The starting design was an antibody Fv set against a mycobacterial EthD domain-containing protein, with loops from both of its chains meeting the end of a target helix and the loop that follows it.

Target: MPHAIMLAFTQPTSPESEEAFNDWYSNKHIRDLVTIPGVIAATRYEIAHDVETLPGVGGPEQKYLAIYEIEGETDADLESFAETLRNALTDGTADISVHLDMTRLGASLCLPLTERLERAATTETSPA

Starting design: VH: QVQLQQSGPELEKPGASVKISCKASGYDFTKSSMNWVKQSHGKSLEWIGLIDILFDLISYNQKFRGKATLTVDKSSSTAYMDLLSLTSEDSAVYFCARRDLLEPHNFYWGSGTPVTVSS VL: DIELTQSPAIMSASPGEKVTMTCSASSSIDNLHWYQQKSGTSPKRWIYDISNLASGVPGRFSGSGSGNSYSLTISSVEAEDDATYYCQQLTAFRVTFGSGTKVEIK

Folding the sequences together gives this model.
């Protein structure tokens, strides 16, 4: 089974703070987060709002997404991770920049439902 | 208008506890944090801790863990700080200070509550 | 936590002099603010986001710096500048104040 994940949807407090927000997030915050017990990996994404997925289908309003792979197989494991995370955010281990808009922060913890399904590599095969 | 009304001066004995209040008005109490700051004899400012009211999270300066306890009553827009096991080193002026979550550098300070611990 | 060390702790100046005080962070930071406090009063926001003057702050004040080294400068001090100046760094859940620089105007 794949790892559980945490999704963090974020944006800066203003256009003026965006450069500082991204610098902090990319160069410090994700590195701090991977030191937290239970975090396996982290990747940041910019949400491509100018690209429509399907007509009339809305997405998150935030500009950025961070995906964290985390340890955990049950809701109780996720609750334990959430407590560990809250402690790290408030004790100085993984401080949050003042440039992050806390009023529009979205976060979710997710358990995997399937194995990772991959497209088979295309290879030349002999007719059977 | 943002207003922070702190409780009045306290005179206490060593070993006692005191509870200081900070009643807020003129802004959305739930979209802020309430900070507490100690200042001895008009010297340096020491941050004690905060309550982030939006996320209901409490953060303490390690120096003040076990000394200070922070709480809020959202229905009355009032923040509280309990100081436990008072000593003469706790004699100071204690400020509450509201921080807006969108303008985090914009602290609004209360007038301060003097606490005197006599020996 | 980030530590902020201010230097000097105390300075004297005569009206018209240029003064500069420093604030050093124990590691690189992305925000720094300055407060002015006069005896018996609450601190006042003075300079925010390194170099922006708060409303009502005289133009003789300026702030600069980056990384872990920051400065507040008064180009030509006046008697009303007699106060203690504190630097401050913030995160969403933590606050650090510097030790303070007391400016005495002769």
């Amino acid at each position: 089974m794949p790892h559980a994940i945490m999704l963090a949807f974020t944006q800066p407090t203003s256009p003026e703070s965006e450069e500082a927000f991204n610098d902090w997030y990319s160069n410090k915050h994700i590195r701090d987060l991977v030191t937290i017990p239970g975090v396996i990996a982290a990747t940041r994404y910019e949400i491509a709002h100018d690209v429509e997925t399907l007509p009339g289908v809305g997405g998150p309003e935030q500009k950025y997404l961070a995906i964290y792979e985390i340890e955990g197989e049950t809701d109780a494991d996720l609750e334990s991770f959430a407590e560990t995370l809250r402690n790290a955010l408030t004790d100085g281990t993984a401080d949050i920049s003042v440039h992050l808009d806390m009023t529009r922060l979205g976060a979710s913890l997710c358990l995997p439902l399937t194995e990772r399904l991959e497209r088979a590599a295309t290879t030349e095969t002999s007719p059977a | 208008q943002v207003q922070l009304q702190q409780s009045g001066p306290e005179l206490e004995k060593p070993g006692a506890s005191v509870k200081i209040s900070c009643k807020a008005s003129g802004y959305d109490f739930t979209k802020s944090s309430m900070n507490w700051v100690k200042q001895s004899h008009g010297k340096s400012l020491e941050w004690i801790g905060l309550i982030d009211i939006l996320f209901d999270l409490i953060s303490y300066n390690q120096k003040f863990r076990g000394k200070a306890t922070l709480t809020v009553d959202k229905s009355s827009s009032t923040a509280y700080m309990d100081l436990l096991s008072l000593t003469s080193e706790d004699s100071a002026v204690y400020f509450c200070a509201r921080r807006d979550l969108l303008e985090p550098h914009n602290f609004y300070w209360g007038s301060g509550t003097p606490v005197t611990v006599s020996s | 936590d980030i530590e902020l060390t201010q230097s000097p702790a105390i300075m004297s100046a005569s009206p018209g002099e240029k003064v500069t005080m420093t604030c050093s962070a124990s590691s690189s930071i992305d925000n720094l603010h300055w407060y002015q406090q006069k005896s018996g009063t609450s601190p006042k926001r003075w300079i925010y986001d390194i170099s922006n003057l708060a409303s009502g702050v005289p133009g003789r004040f300026s702030g600069s710096g980056s990384g872990n080294s920051y400065s507040l400068t008064i180009s030509s001090v006046e008697a009303e500048d007699d106060a203690t100046y504190y630097c401050q760094q913030l995160t969403a859940f933590r606050v650090t104040f510097g030790s303070g620089t007391k400016v005495e105007i002769k």

Numbering runs sequentially along each chain. Antibody residues are marked heavy or light, and all others belong to the target. Nothing was measured in a lab: every structure and outcome here was computed.

Light CDR-L3 lay in the middle of the site. Light A92 made a backbone hydrogen bond with I96, light F93 rested against L89, T90 and M102, and light R94 hydrogen-bonded to the T90 backbone, as did heavy S59. Heavy CDR-H2 stretched from R86 to T103, while heavy CDR-H3 met V98 and T103. Each variant was built on and compared with the best design so far, the incumbent.

The first variant combined heavy L57→E and light N31→Y. The leucine had lain against the helix at R86 and T90, and the asparagine against V98. This variant was predicted to be a far weaker binder than the incumbent. No reliable pose emerged, so there were no new contacts to read. A charge in place of a packed leucine could be costly even near an arginine, as could a bulky ring beside V98.

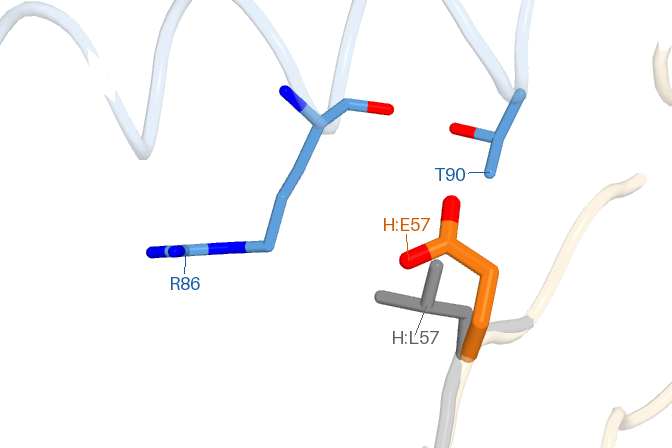
Heavy L57→E near R86 and T90, laid onto the earlier design's pose, with the old side chain gray, the new one orange and target residues blue. Dashes in these pictures mark polar contacts in a single prediction; the text follows the consensus of the predictions, so the two can differ.

Heavy L101→H came with light D30→L. Heavy L101 had only grazed T103, and light D30 had brushed A20, W24, S97 and H99. The modelled interface came out less stable. The histidine met M102 and the new leucine met W24, but heavy L102 lost T103. A more polar side chain beside M102 may have been a poor trade, or the aspartate may have better suited its polar neighbors.

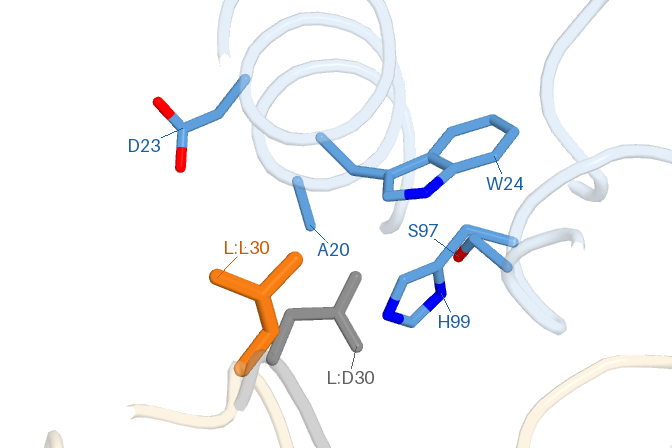
Light D30→L among A20, D23, W24, S97 and H99.

Next were heavy F55→M, at a residue touching M102 and L105, and light T91→P, at one touching D95. With these in place, predicted affinity fell sharply. Both new residues kept the old partners, heavy L57 lost T90, and light R94 picked up G92 and D95, which hardly explains so large a drop. Proline may have strained CDR-L3 beside its backbone hydrogen bond, or flexible methionine may have been a poor substitute for a flat ring.

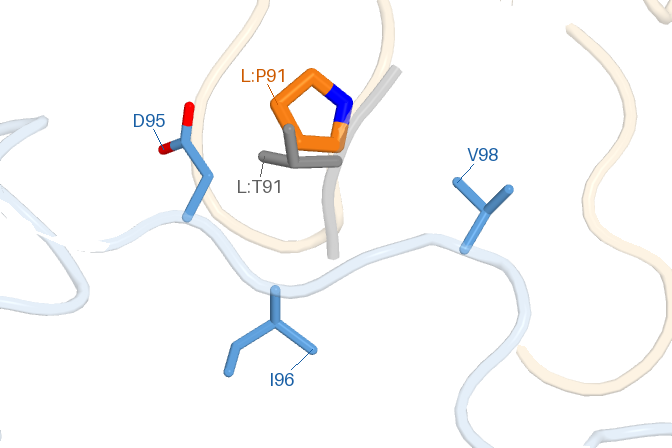
Light T91→P with D95, I96 and V98.

Light A92→I changed the small residue that sat against I96 and bonded to its backbone. The variant gained predicted affinity and became the incumbent. Isoleucine kept the hydrogen bond and extended the packing to S97, V98 and M102, although heavy L102 let go of T103. It probably filled a largely hydrophobic space that alanine had left open.

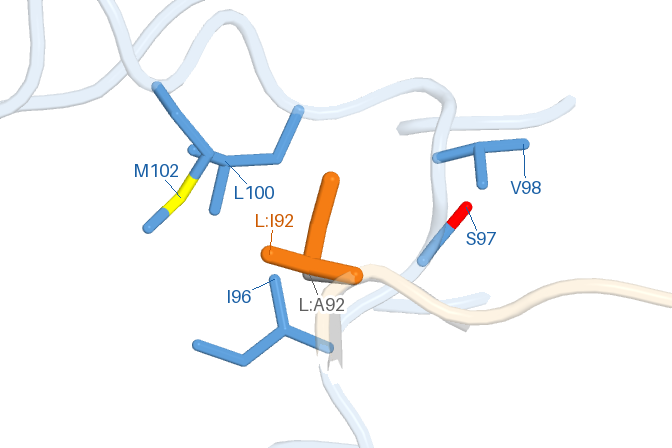
Light A92→I with I96, S97, V98, L100 and M102.

In CDR-H3, heavy R99→F was paired with heavy H105→Y. The arginine had scarcely reached V98, and the histidine had no lasting target contact. The computed result was a gain in binding, and both mutations were carried forward. Phenylalanine settled against V98, while the tyrosine made no steady contact. Heavy L54 now lay against M102 as well as T103, and heavy L102 recovered T103. A nonpolar ring is a likelier partner for valine than a charged group, but the tyrosine could have helped by shaping the loop.

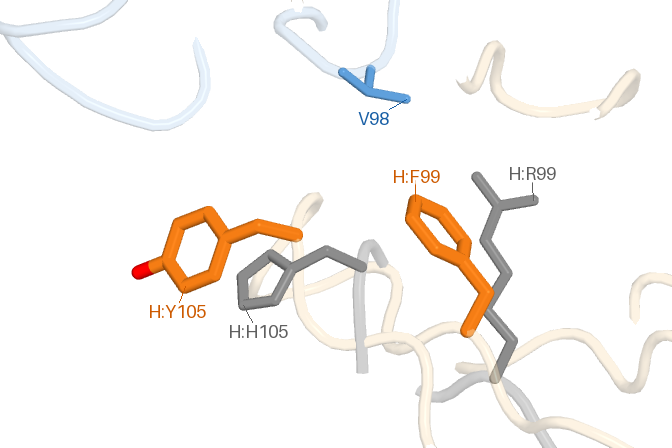
Heavy R99→F and heavy H105→Y, shown with V98.

Heavy K31→R and heavy I58→L altered residues that only skimmed T103 and T90, respectively. This design roughly matched the incumbent in predicted binding and was not kept. Arginine packed against T103 and hydrogen-bonded to it, the leucine stayed marginal, and heavy L57 lost R86. A hydrogen bond at the rim may be worth little, since water can supply the same thing.

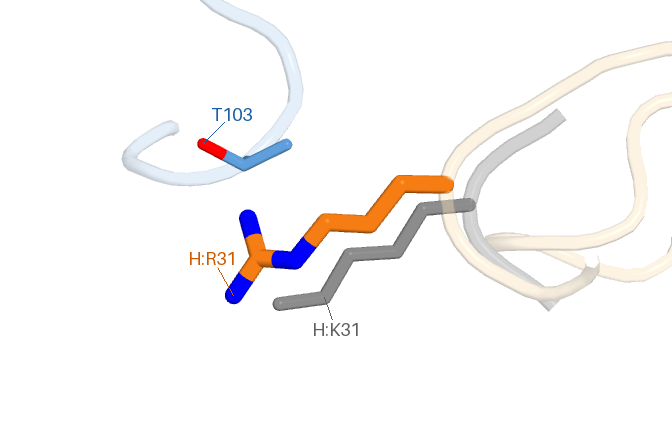
Heavy K31→R beside T103.

Light N31→S shortened a side chain that leaned on V98. The variant was predicted to bind about as well as the incumbent, which stayed. Serine made no steady contact, but heavy Y105 reached V98 and hydrogen-bonded to H99. Either the asparagine had contributed little or the tyrosine made up for it.

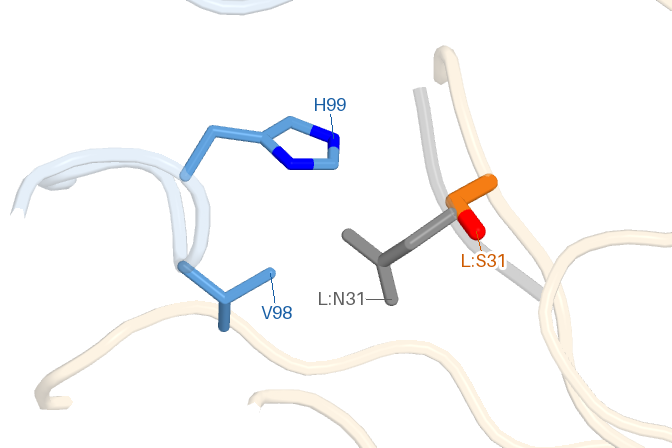
Light N31→S near V98 and H99.

Light N31→H was then combined with light I92→L. The asparagine touched V98, and the isoleucine touched I96, V98 and M102. The interface was less stable in the prediction. Histidine met H99 and hydrogen-bonded to it, while leucine kept the isoleucine's partners and its backbone bond. The contacts leave the loss unexplained, though leucine branches farther from the backbone and may have fitted the same space less snugly.

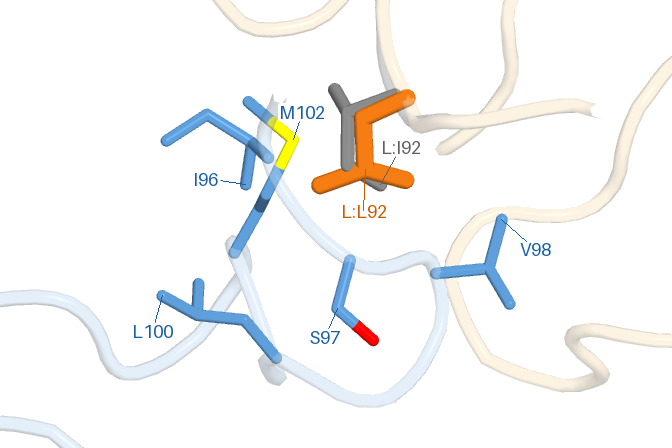
Light I92→L with I96, S97, V98, L100 and M102.

Another variant joined heavy I58→L, at the fringe of T90, with light I92→M, in the space lined by I96, V98 and M102. Expected affinity fell. Both positions kept their contacts, and light R94 lost one with D91. Since heavy I58→L had already appeared in a neutral pair, suspicion leans toward the methionine, whose flexible chain may cost more to hold still.

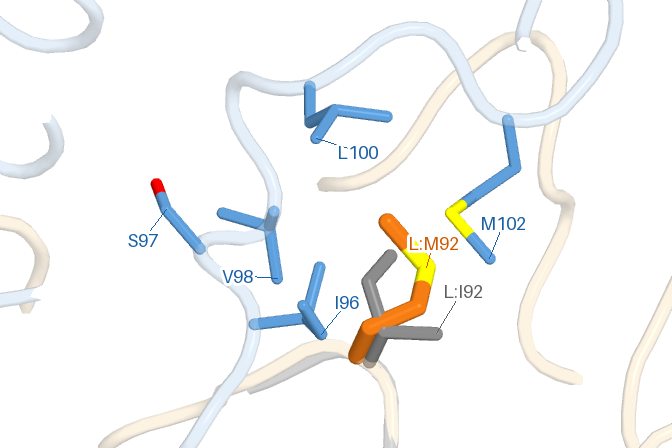
Light I92→M with I96, S97, V98, L100 and M102.

In CDR-H2, heavy L54→F and heavy L57→I replaced leucines that lay on M102 and T103, and on R86 and T90, respectively. The variant lost predicted affinity. Phenylalanine held T103 but not M102, and isoleucine left R86 and barely reached T90. Both changes preserved hydrophobic character, which suggests that shape mattered for at least one of them.

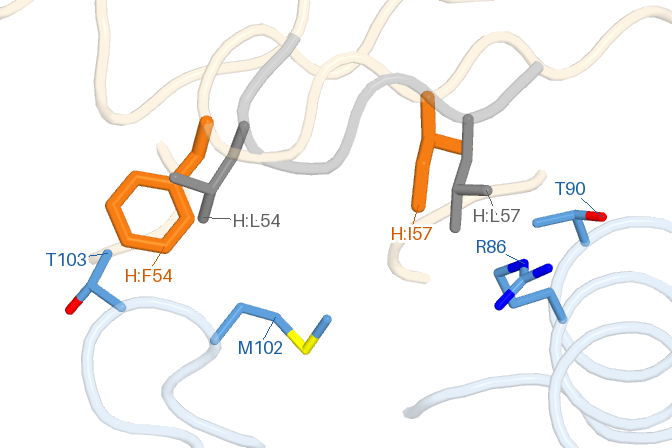
Heavy L54→F and heavy L57→I with R86, T90, M102 and T103.

Light I92→D put an acid where isoleucine met I96, V98 and M102. The computed result was a large loss of binding, with no dependable pose. A carboxylate there would probably have to shed its water among nonpolar side chains, and nearby D95 could add repulsion.

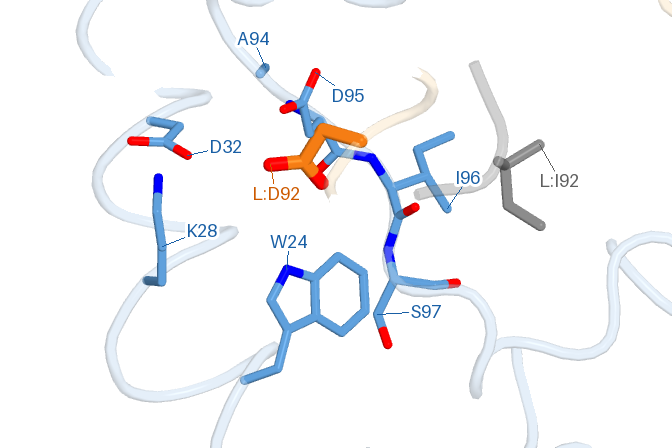
Light I92→D laid onto the earlier design's pose, with W24, K28, D32, A94, D95, I96 and S97.

Light I92→Y set an aromatic ring among those same neighbors, I96, V98 and M102. It about equalled the incumbent in modelled binding, and isoleucine was retained. Tyrosine kept the backbone bond and the packing with I96 and M102 but gave up V98. Light F93 lost M102, while heavy L101 gained T103. The site apparently had room for a ring, whose broad face may have offset the lost packing.

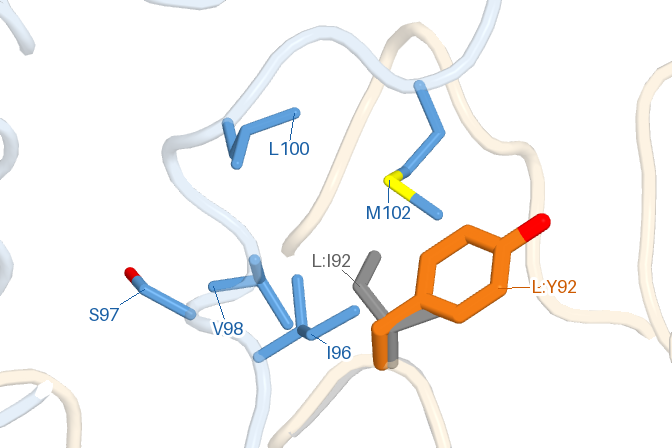
Light I92→Y with I96, S97, V98, L100 and M102.

Heavy S33→T and heavy D52→L changed two residues with no steady hold on the target. The variant was predicted to be a stronger binder and became the incumbent. Threonine still made no lasting contact, and leucine only brushed M102. Heavy L101 gained T103, heavy L54 and light F93 lost M102, and light D1 was no longer close to the like-charged D95. These shifts do not clearly explain the gain. Removing a charge near M102 may have helped, or either mutation may have improved how the loops sat together.

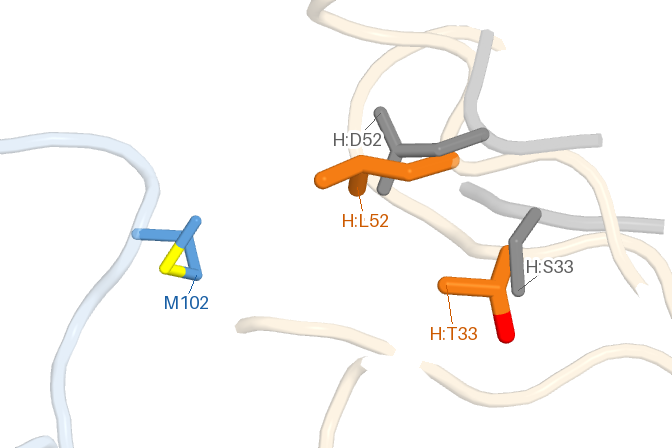
Heavy D52→L and heavy S33→T, shown with M102.

Heavy L101→M was tried with light F93→Y. By now the leucine lay against M102 and T103, and the phenylalanine against L89, T90 and I96. The predicted interface was less stable. Methionine kept only M102, while the tyrosine residue held the old contacts and added a hydrogen bond to D95 involving the backbone. The lost T103 packing or a hydroxyl in nonpolar surroundings could have been responsible.

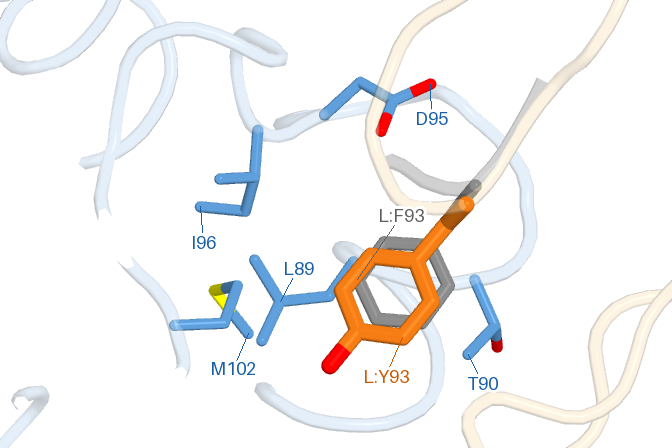
Light F93→Y with L89, T90, D95, I96 and M102.

Light L90→K replaced another residue resting on V98. Predicted affinity held about level, and the incumbent stayed. Lysine barely reached the valine, suggesting that this contact was dispensable and that the long side chain could keep its charge out of the way.

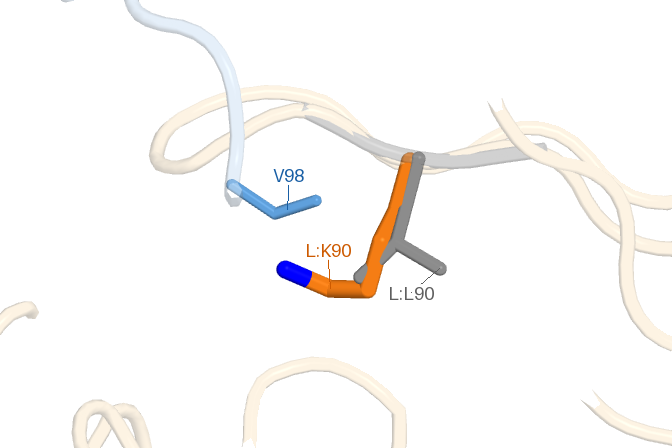
Light L90→K beside V98.

The best design overall carried light A92→I together with heavy S33→T, D52→L, R99→F and H105→Y. It was predicted to bind far better than the start, with a confidently modelled interface.

Final design: VH: QVQLQQSGPELEKPGASVKISCKASGYDFTKSTMNWVKQSHGKSLEWIGLILILFDLISYNQKFRGKATLTVDKSSSTAYMDLLSLTSEDSAVYFCARFDLLEPYNFYWGSGTPVTVSS VL: DIELTQSPAIMSASPGEKVTMTCSASSSIDNLHWYQQKSGTSPKRWIYDISNLASGVPGRFSGSGSGNSYSLTISSVEAEDDATYYCQQLTIFRVTFGSGTKVEIK

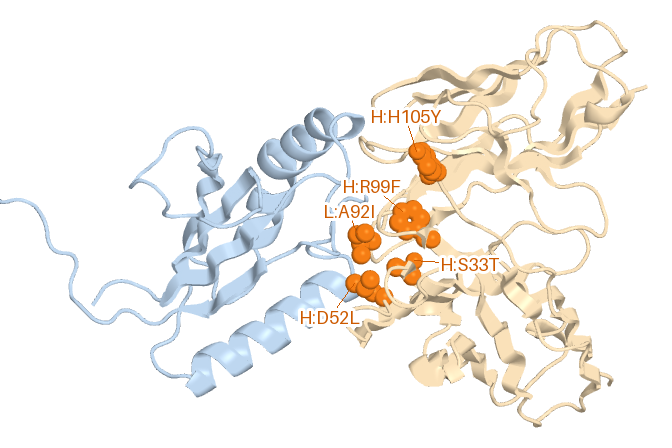
The final complex, with the target pale blue, the binder pale orange and the side chains that differ from the start as orange spheres.

For this target, the predictions favor nonpolar packing around I96, V98 and M102, anchored by hydrogen bonds to the target backbone from light 92 at I96 and from light R94 and heavy S59 at T90. The clearest preference is at light 92, where isoleucine beat alanine and tyrosine did about as well as isoleucine. Leucine and methionine there appeared only in losing pairs.

The other preferences rest on paired mutations and are less certain. They favor phenylalanine at heavy 99 against V98, with tyrosine at heavy 105, and leucine at heavy 52 with threonine at heavy 33. They also favor keeping phenylalanine at light 93 against L89 and T90, phenylalanine at heavy 55 against M102, and leucines at heavy 54, 57 and 101 along the helix and the M102–T103 stretch. Light 31 tolerated serine and light 90 tolerated lysine, while no variant that added a hydrogen bond improved predicted binding. Above all, the predictions argue against an acid at light 92, and against the pairs that brought glutamate to heavy 57 and proline to light 91.